An antibody against this site on the DUF6504 domain-containing protein from Actinomycetota has to reconcile two kinds of chemistry. The surface is mostly beta strand, with acidic and other polar side chains lying among valines, leucines and alanines. Covering the nonpolar groups is generally favorable, but a polar group stripped of water needs a new partner.

The target sequence is: MSKRYREPLDEVEVAAEDPTAFTWRGHRYHVLQVLGHWYEDESWWRQADGLPRHIQRTDLWRVEARNAGPTRGVYEVVRCGEDWRLDRIWD

The starting antibody Fv, made of VH and VL, is: VH: QVQLVQSGAEVKKPGASVKVSCKASGYNILLFIMHWVRQAPGQGLEWMGRIRPISGYTKYAPRLQDRVTMTRDTSTSTVYMELSSLRSEDTAVYYCARGILIDGGAMDVWGQGTTVTVSS VL: DVVMTQSPLSLPVTLGQPASISCKSSQSLVSSFGGNFLNWFQQRPGQSPRRLIYKASNRASGVPDRFSGSGSGTDFTLKISRVEAEDVGVYYCMQSYYAPFTFGQGTRLEIK

A model of the two together, with the target as the first chain:
Amino acid sequence: MSKRYREPLDEVEVAAEDPTAFTWRGHRYHVLQVLGHWYEDESWWRQADGLPRHIQRTDLWRVEARNAGPTRGVYEVVRCGEDWRLDRIWD
Amino acid sequence: QVQLVQSGAEVKKPGASVKVSCKASGYNILLFIMHWVRQAPGQGLEWMGRIRPISGYTKYAPRLQDRVTMTRDTSTSTVYMELSSLRSEDTAVYYCARGILIDGGAMDVWGQGTTVTVSS
Amino acid sequence: DVVMTQSPLSLPVTLGQPASISCKSSQSLVSSFGGNFLNWFQQRPGQSPRRLIYKASNRASGVPDRFSGSGSGTDFTLKISRVEAEDVGVYYCMQSYYAPFTFGQGTRLEIK
Repeated sequence: MSKRYREPLDEVEVAAEDPTAFTWRGHRYHVLQVLGHWYEDESWWRQADGLPRHIQRTDLWRVEARNAGPTRGVYEVVRCGEDWRLDRIWD
Repeated sequence: QVQLVQSGAEVKKPGASVKVSCKASGYNILLFIMHWVRQAPGQGLEWMGRIRPISGYTKYAPRLQDRVTMTRDTSTSTVYMELSSLRSEDTAVYYCARGILIDGGAMDVWGQGTTVTVSS
Repeated sequence: DVVMTQSPLSLPVTLGQPASISCKSSQSLVSSFGGNFLNWFQQRPGQSPRRLIYKASNRASGVPDRFSGSGSGTDFTLKISRVEAEDVGVYYCMQSYYAPFTFGQGTRLEIK
């Protein structure tokens, strides 16, 4: 079962370009392993002046993570530029 | 058990290329990063780069990025490192090593090493 | 690139005595969550490197408890409480916080 959230993440630990921990709804989650990592070429668009714009790549990680409790969960976290969000939880 | 088995020793002339293979067994390579590290005779360790086998995405050490290419074949659980335009200072033992994210990405399992000798 | 500096580079030790190796980084390795991305490896003669310590102080599986790591930020230490003959080899620190990953120069441990 999965549940969509699309919630911003204000605190994400990154090391060597991978998310390694994040804070969600007051709880710190530690990434145990990366189950998948995808990116997509974001379409870029022209502004009203006709010039092409590059938009940043969106990266999605599916990770196994846990908080202070014993339960492991599967989370999909997304980065676009410097912004992170929690996109989906699988239970 | 987790194992990384590398291809055999190579002797090359300057200007040639070498491609070293690293076959993983005992785990799903799609879930871990693979690093390449080399060691010149009598010297320390040098990180060359990493590949994420699920996507093929790579990150190379800036000093080598013009000459190194890392690829994978997920159907055979094998990753490859190719170094081109070889020079005598590329003589080294080349290691693959699995990165484990929960431990901070550090290499937890190492291959046996592949000796590459570059000589005129 | 983050420069990792080990000292000493050569470490002769009497069997049964303690040993200590210092590793200093040119940049802080502590994350926003307080984790220290510093690792220690042992390379016995003729062998591949073997992981000893990850995240500064965590012993890898199968590593004897006479090995311990400590430190934070830029200053890290590997200690061997009682050196045994099998501990002969070269010890490397490595930072895994920034790409590219970088190693110290190595510390050669020998029995005198």

None of these binders has been made or assayed, so structures and binding effects alike are predictions. Numbering is sequential along each chain, and each variant is compared with the parent sequence, meaning the best design up to that point.

Q: What happens to binding of the target when the binder carries VH R50K and VL F33W?

A: Predicted binding deteriorates, and the parent sequence stays. VH R50, in CDR-H2, forms a salt bridge with target E17 and a hydrogen bond to the backbone of target A16. VL F33, in CDR-L1, rests against target E11, V12, E13, A21, F22 and R28. The variant cannot be placed reliably on the target, so its contacts are unknown. Both mutations preserve chemical class while altering shape, and neither can be blamed alone.

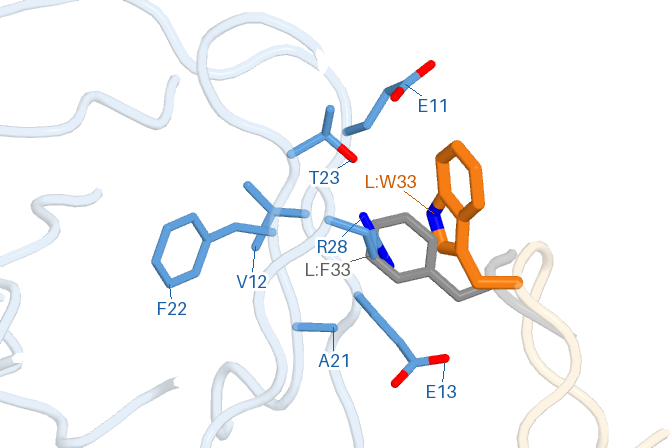
VL F33W is shown beside target E11, V12, E13, A21, F22 and R28, with the old side chain gray, the new one orange and the target residues blue. Dashes in these pictures mark polar contacts in a single prediction; only those that persist from model to model count as bonds in the text.

Q: In a word or two, what is the predicted binding consequence of VL F33I?

A: Decline. The mutation is dropped. Isoleucine keeps the position hydrophobic but replaces the flat ring lying across target V12, A21, F22 and their neighbors with a shorter, branched group. No dependable bound structure emerges, though the result suggests that hydrophobicity alone is insufficient here.

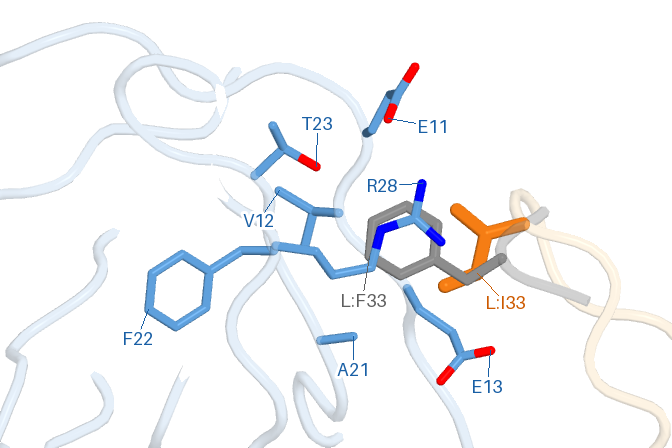
VL F33I is shown with target E11 to E13, A21 to T23 and R28.

Q: Does the VL S31A variant bind more tightly or more loosely than the parent sequence?

A: More loosely, by prediction, so serine stays. VL S31, in CDR-L1, touches target E13 and hydrogen bonds to it. Alanine lacks the hydroxyl needed for that bond, a plausible cause of the decline, although the variant's placement is uncertain.

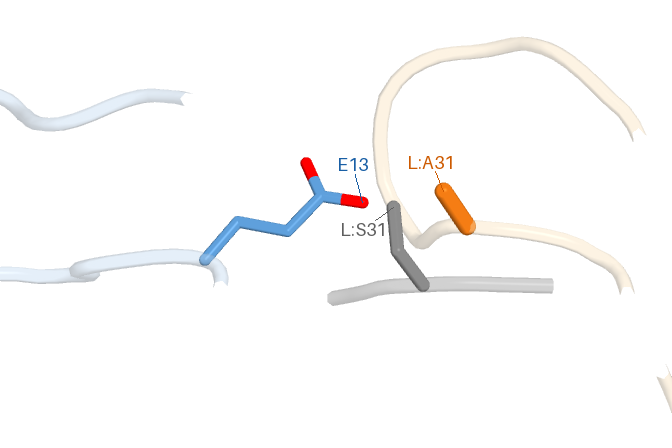
VL S31A is shown with target E13.

Q: What happens to binding when the binder carries VH Y57E?

A: Predicted binding improves greatly, and this variant becomes the parent sequence. The CDR-H2 tyrosine lies against the target's own R57, whereas the glutamate hydrogen bonds to target H37. Elsewhere, VH R50 gives up its bond to the backbone of target A16. A carboxylate is a good acceptor for a histidine donor, and this pairing, perhaps with an adjustment in how the antibody sits, may explain the gain.

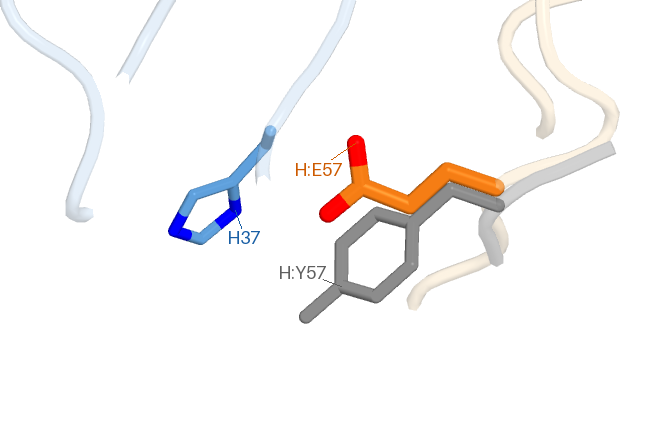
VH Y57E is shown with target H37, the old binder laid onto the new pose.

Q: Briefly, what is the predicted consequence of VH L31H together with VH R50I?

A: Steep decline. Neither mutation is kept. VH L31, in CDR-H1, only grazes target Q33, while VH R50 now forms a salt bridge with target D18. Isoleucine cannot pair with that charge, which makes it a reasonable suspect. However, the variant has no trustworthy bound structure, and the histidine may also contribute.

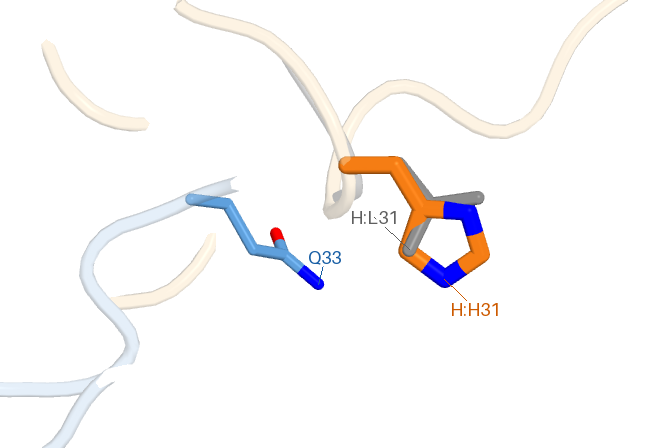
VH L31H is shown with target Q33, the variant laid onto the earlier design's pose.

Q: Is binding tighter or looser with VL S32F and VL F33D?

A: Far looser in the prediction, and the parent sequence stands. VL S32 hydrogen bonds to the backbone of target V12, whereas phenylalanine there leans on target E11. Aspartate at VL 33 gains a salt bridge with target R28, but surrenders most of the ring's packing and brings negative charge close to target E13. VH R50 also loses its bridge to target D18. New contacts from VH L31 to target Q33 and from VH L101 to target T20 apparently fail to compensate.

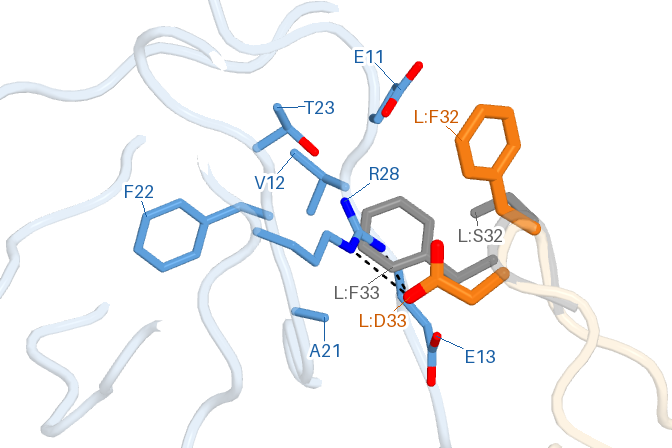
VL F33D and VL S32F are shown with target E11 to E13, A21 to T23 and R28.

Q: What happens to binding when the binder carries VL F33R?

A: Predicted binding deteriorates sharply, so phenylalanine stays. Arginine could in principle pair with target E11 or E13, but the patch under the ring also includes the target's nonpolar V12, A21 and F22 and its positive R28. With no reliable placement to inspect, a poor match between a flexible cation and this mixed surface remains an inference.

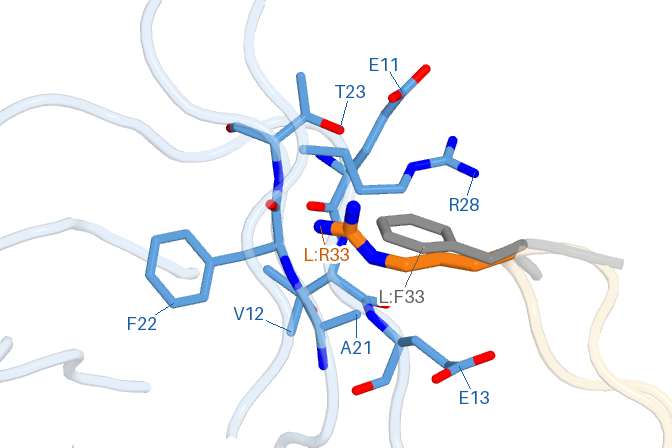
VL F33R is shown with target E11 to E13, A21 to T23 and R28, the variant laid onto the earlier design's pose.

Q: In a word or two, what is the computed binding consequence of VH I54W?

A: Large decline. The mutation is discarded. VH I54, in CDR-H2, makes a hydrophobic contact with target L35. Tryptophan may be too bulky for that space, though the variant's structure is too uncertain to show a clash.

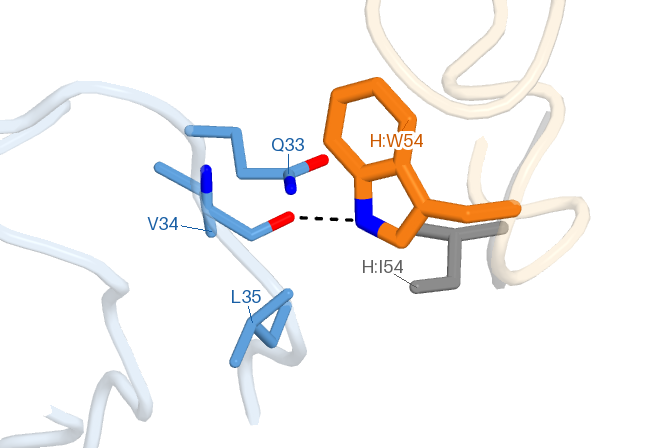
VH I54W is shown with target Q33, V34 and L35.

Q: Does the VL S32Y variant hold the target more tightly or more loosely than the parent sequence?

A: Much more loosely, as modelled, and serine is retained. Like phenylalanine before it, tyrosine trades the hydrogen bond to the backbone of target V12 for contact with target E11. This time VL F33 is intact, so the change at VL 32 is costly by itself. A small polar side chain probably allows a close approach to the strand that a ring prevents.

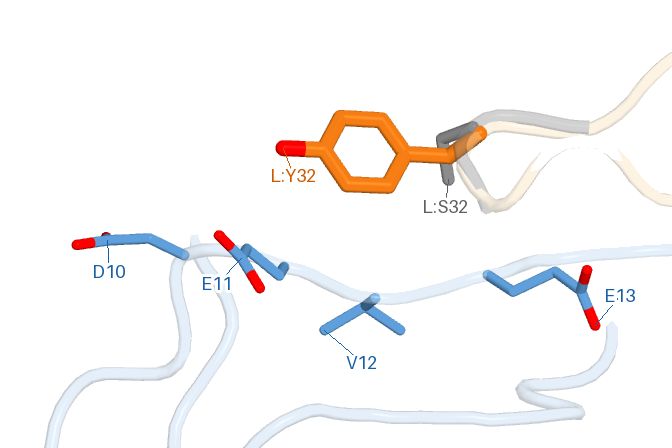
VL S32Y is shown with target D10, E11, V12 and E13.

Q: What happens to binding when the binder carries VH L101I and VL G35N?

A: Predicted binding improves, and both mutations enter the parent sequence. In CDR-H3, leucine at VH 101 contacts target Q33, while isoleucine also reaches the nonpolar target V31 and V34. In CDR-L1, glycine at VL 35 scarcely meets target E13, while asparagine hydrogen bonds to it. VH L31 also settles against target Q33. Either the broader packing or the added bond could help, and this variant does not separate them.

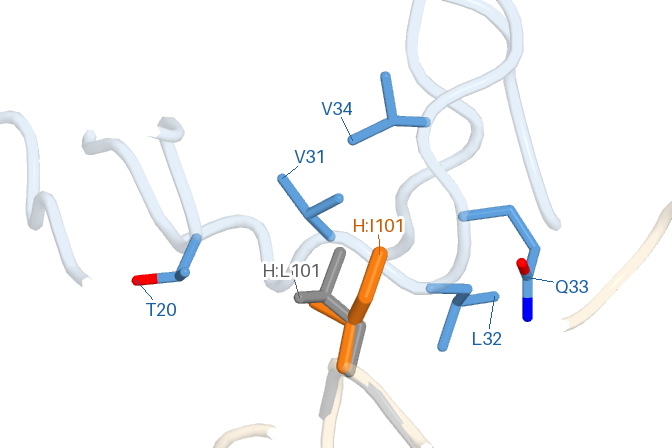
VH L101I is shown with target T20 and V31 to V34.

Q: What is the predicted binding consequence of VH I33D?

A: Improvement. The mutation is carried forward. Isoleucine at this CDR-H1 position has no consistent target contact, whereas aspartate hydrogen bonds to target Q33. VH I102 also gains contact with target H30. Some packing is lost, between VH L31 and target Q33, VH E57 and target H37, and VL F101 and target A16, but the new interactions appear to outweigh it.

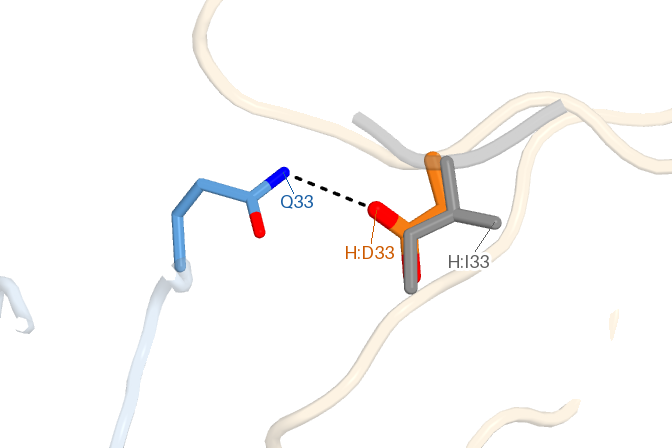
VH I33D is shown with target Q33.

Q: Is binding tighter or looser with VL Y97M?

A: Neither; it is predicted to bind about as well, and the parent sequence is unchanged. VL Y97, in CDR-L3, lies against target A15 and shares a backbone-to-backbone hydrogen bond with target A16. Methionine loses the packing but keeps the bond, which suggests that the ring itself adds little.

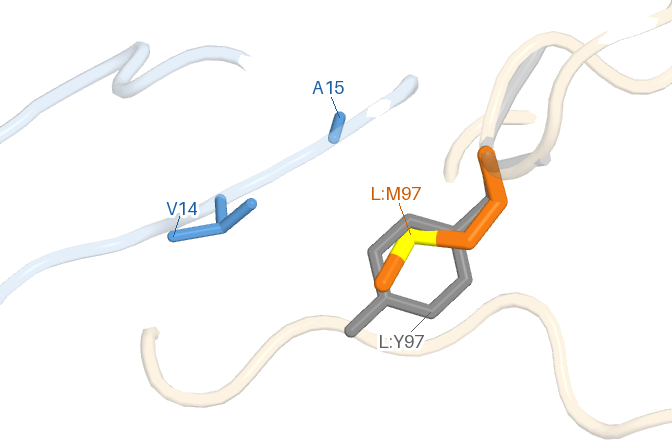
VL Y97M is shown with target V14 and A15.

Q: What happens to binding when the binder carries VH L31Y?

A: Binding is expected to stay level, and leucine remains. Both side chains merely brush target L32, Q33 and E64. The position seems to lie at the rim of the interface, where a ring finds room but little to grip.

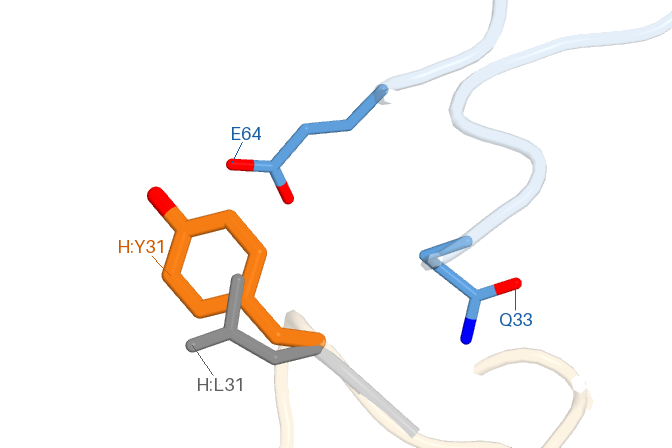
VH L31Y is shown with target Q33 and E64.

Q: Briefly, what is the predicted binding consequence of VH I54V?

A: Essentially none. The parent sequence keeps isoleucine. Valine is one carbon smaller, is likewise branched at the beta carbon, and still meets target L35. Set beside the tryptophan result, this suggests that a compact hydrophobic group is enough.

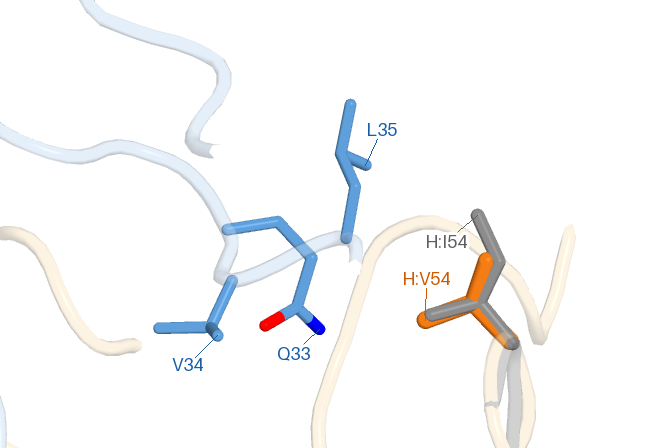
VH I54V is shown with target Q33, V34 and L35.

Q: Does the VL N35H variant bind more tightly or more loosely than the parent sequence?

A: Neither; computed binding is about equal, so asparagine stays. Histidine preserves the hydrogen bond to target E13 and adds some packing against it. Both side chains can donate to a carboxylate, which may be why they serve similarly.

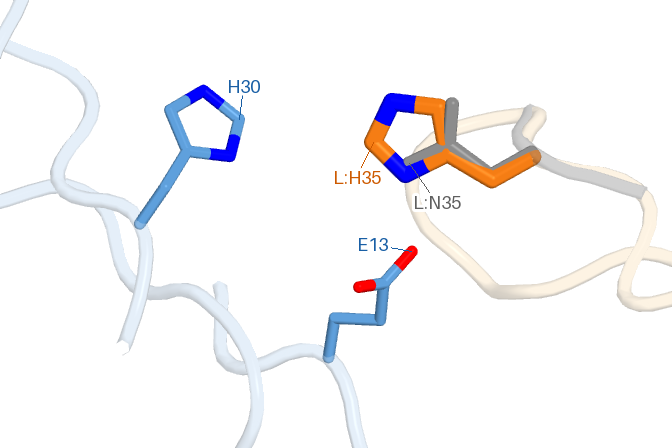
VL N35H is shown with target E13 and H30.

Q: What happens to binding when the binder carries VH I101Y?

A: Predicted binding stays about level, and the mutation is not adopted. In the current parent sequence, isoleucine contacts target V31, L32 and Q33. Tyrosine keeps these, extends to target P19, T20 and V34, and hydrogen bonds to the backbone of target P19. The contacts do not explain why this wider footprint brings no gain.

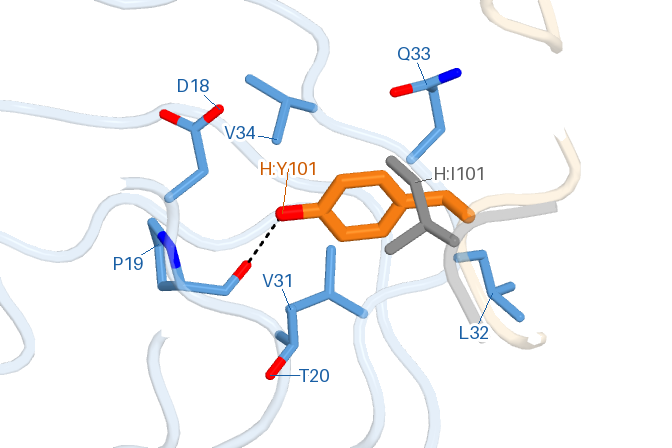
VH I101Y is shown with target D18 to T20 and V31 to V34.

Q: In a word or two, what is the modelled binding consequence of VH F32Y?

A: Little change. Phenylalanine is retained. Either ring at this CDR-H1 position makes only glancing contact with target Q33, and the added hydroxyl finds no partner on the target.

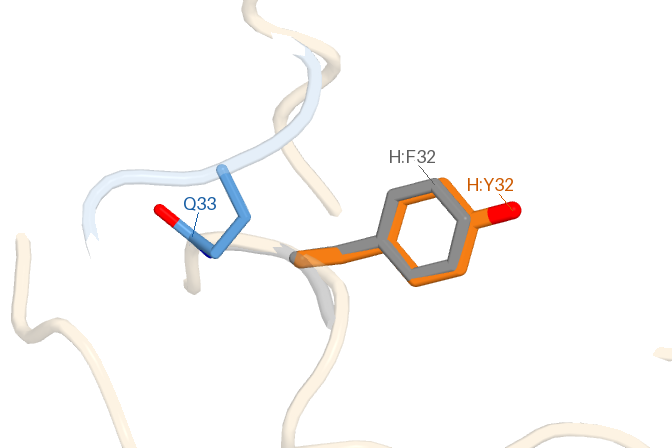
VH F32Y is shown with target Q33.

Q: Is binding tighter or looser with VH I54L and VH I101W?

A: Far looser, by prediction, and neither mutation is kept. Leucine at VH 54 still touches target L35. Tryptophan at VH 101 keeps target L32 and Q33, loses V31, and adds D18, T20 and V34. Meanwhile, the hydrogen bond from VH D33 to target Q33 disappears, as does the contact of VH I102 with target H30. The indole may displace its neighbors in a way that tyrosine does not, but the altered branching at VH 54 could also matter.

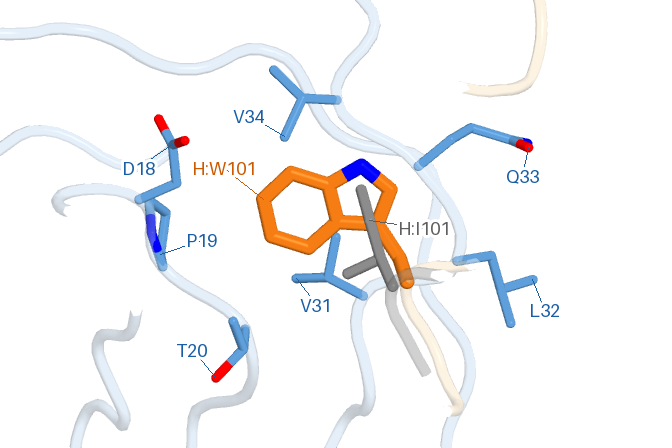
VH I101W is shown with target D18 to T20 and V31 to V34.

The best design overall carries VH I33D, VH Y57E, VH L101I and VL G35N, and it is predicted to bind far better than the start. Its sequence is: VH: QVQLVQSGAEVKKPGASVKVSCKASGYNILLFDMHWVRQAPGQGLEWMGRIRPISGETKYAPRLQDRVTMTRDTSTSTVYMELSSLRSEDTAVYYCARGIIIDGGAMDVWGQGTTVTVSS VL: DVVMTQSPLSLPVTLGQPASISCKSSQSLVSSFGNNFLNWFQQRPGQSPRRLIYKASNRASGVPDRFSGSGSGTDFTLKISRVEAEDVGVYYCMQSYYAPFTFGQGTRLEIK

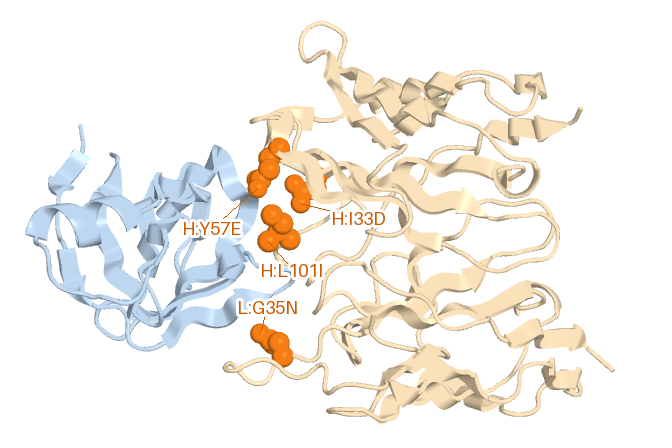
The whole final complex is shown with the target pale blue, the binder pale orange and the side chains that differ from the start as orange spheres.

Against this target, the predictions favor a CDR-L1 that combines a well-fitted ring with hydrogen bond donors. VL F33 covers the patch around target V12, A21 and F22, a small VL S32 reaches the backbone of target V12, and VL S31 and asparagine or histidine at VL 35 engage target E13. In CDR-L3, VL 97 bonds through its backbone and accepts tyrosine or methionine.

On VH, they favor acidic hydrogen bond acceptors at 57 and 33, facing target H37 and Q33 respectively. Basic VH R50 and R52 pair with target D18, perhaps offsetting the like charge of nearby VH E57, and VH K59 pairs with target E17. The target's stretch from H30 to L35 is met by isoleucine or valine at VH 54, isoleucine or tyrosine at VH 101, and VH I102. Of these VH residues, R52, K59 and I102 are never varied, so their roles rest on the modelled structure alone.

The predictions argue against replacing VL F33, removing the hydroxyl of VL S31, or putting a large ring at VL 32 or VH 54. Replacing VH R50 and placing tryptophan at VH 101 also look risky, though both appear only alongside other mutations. Tyrosine at VH 31 or 32 offers no predicted benefit, and a wider contact area alone is no assurance of a better design.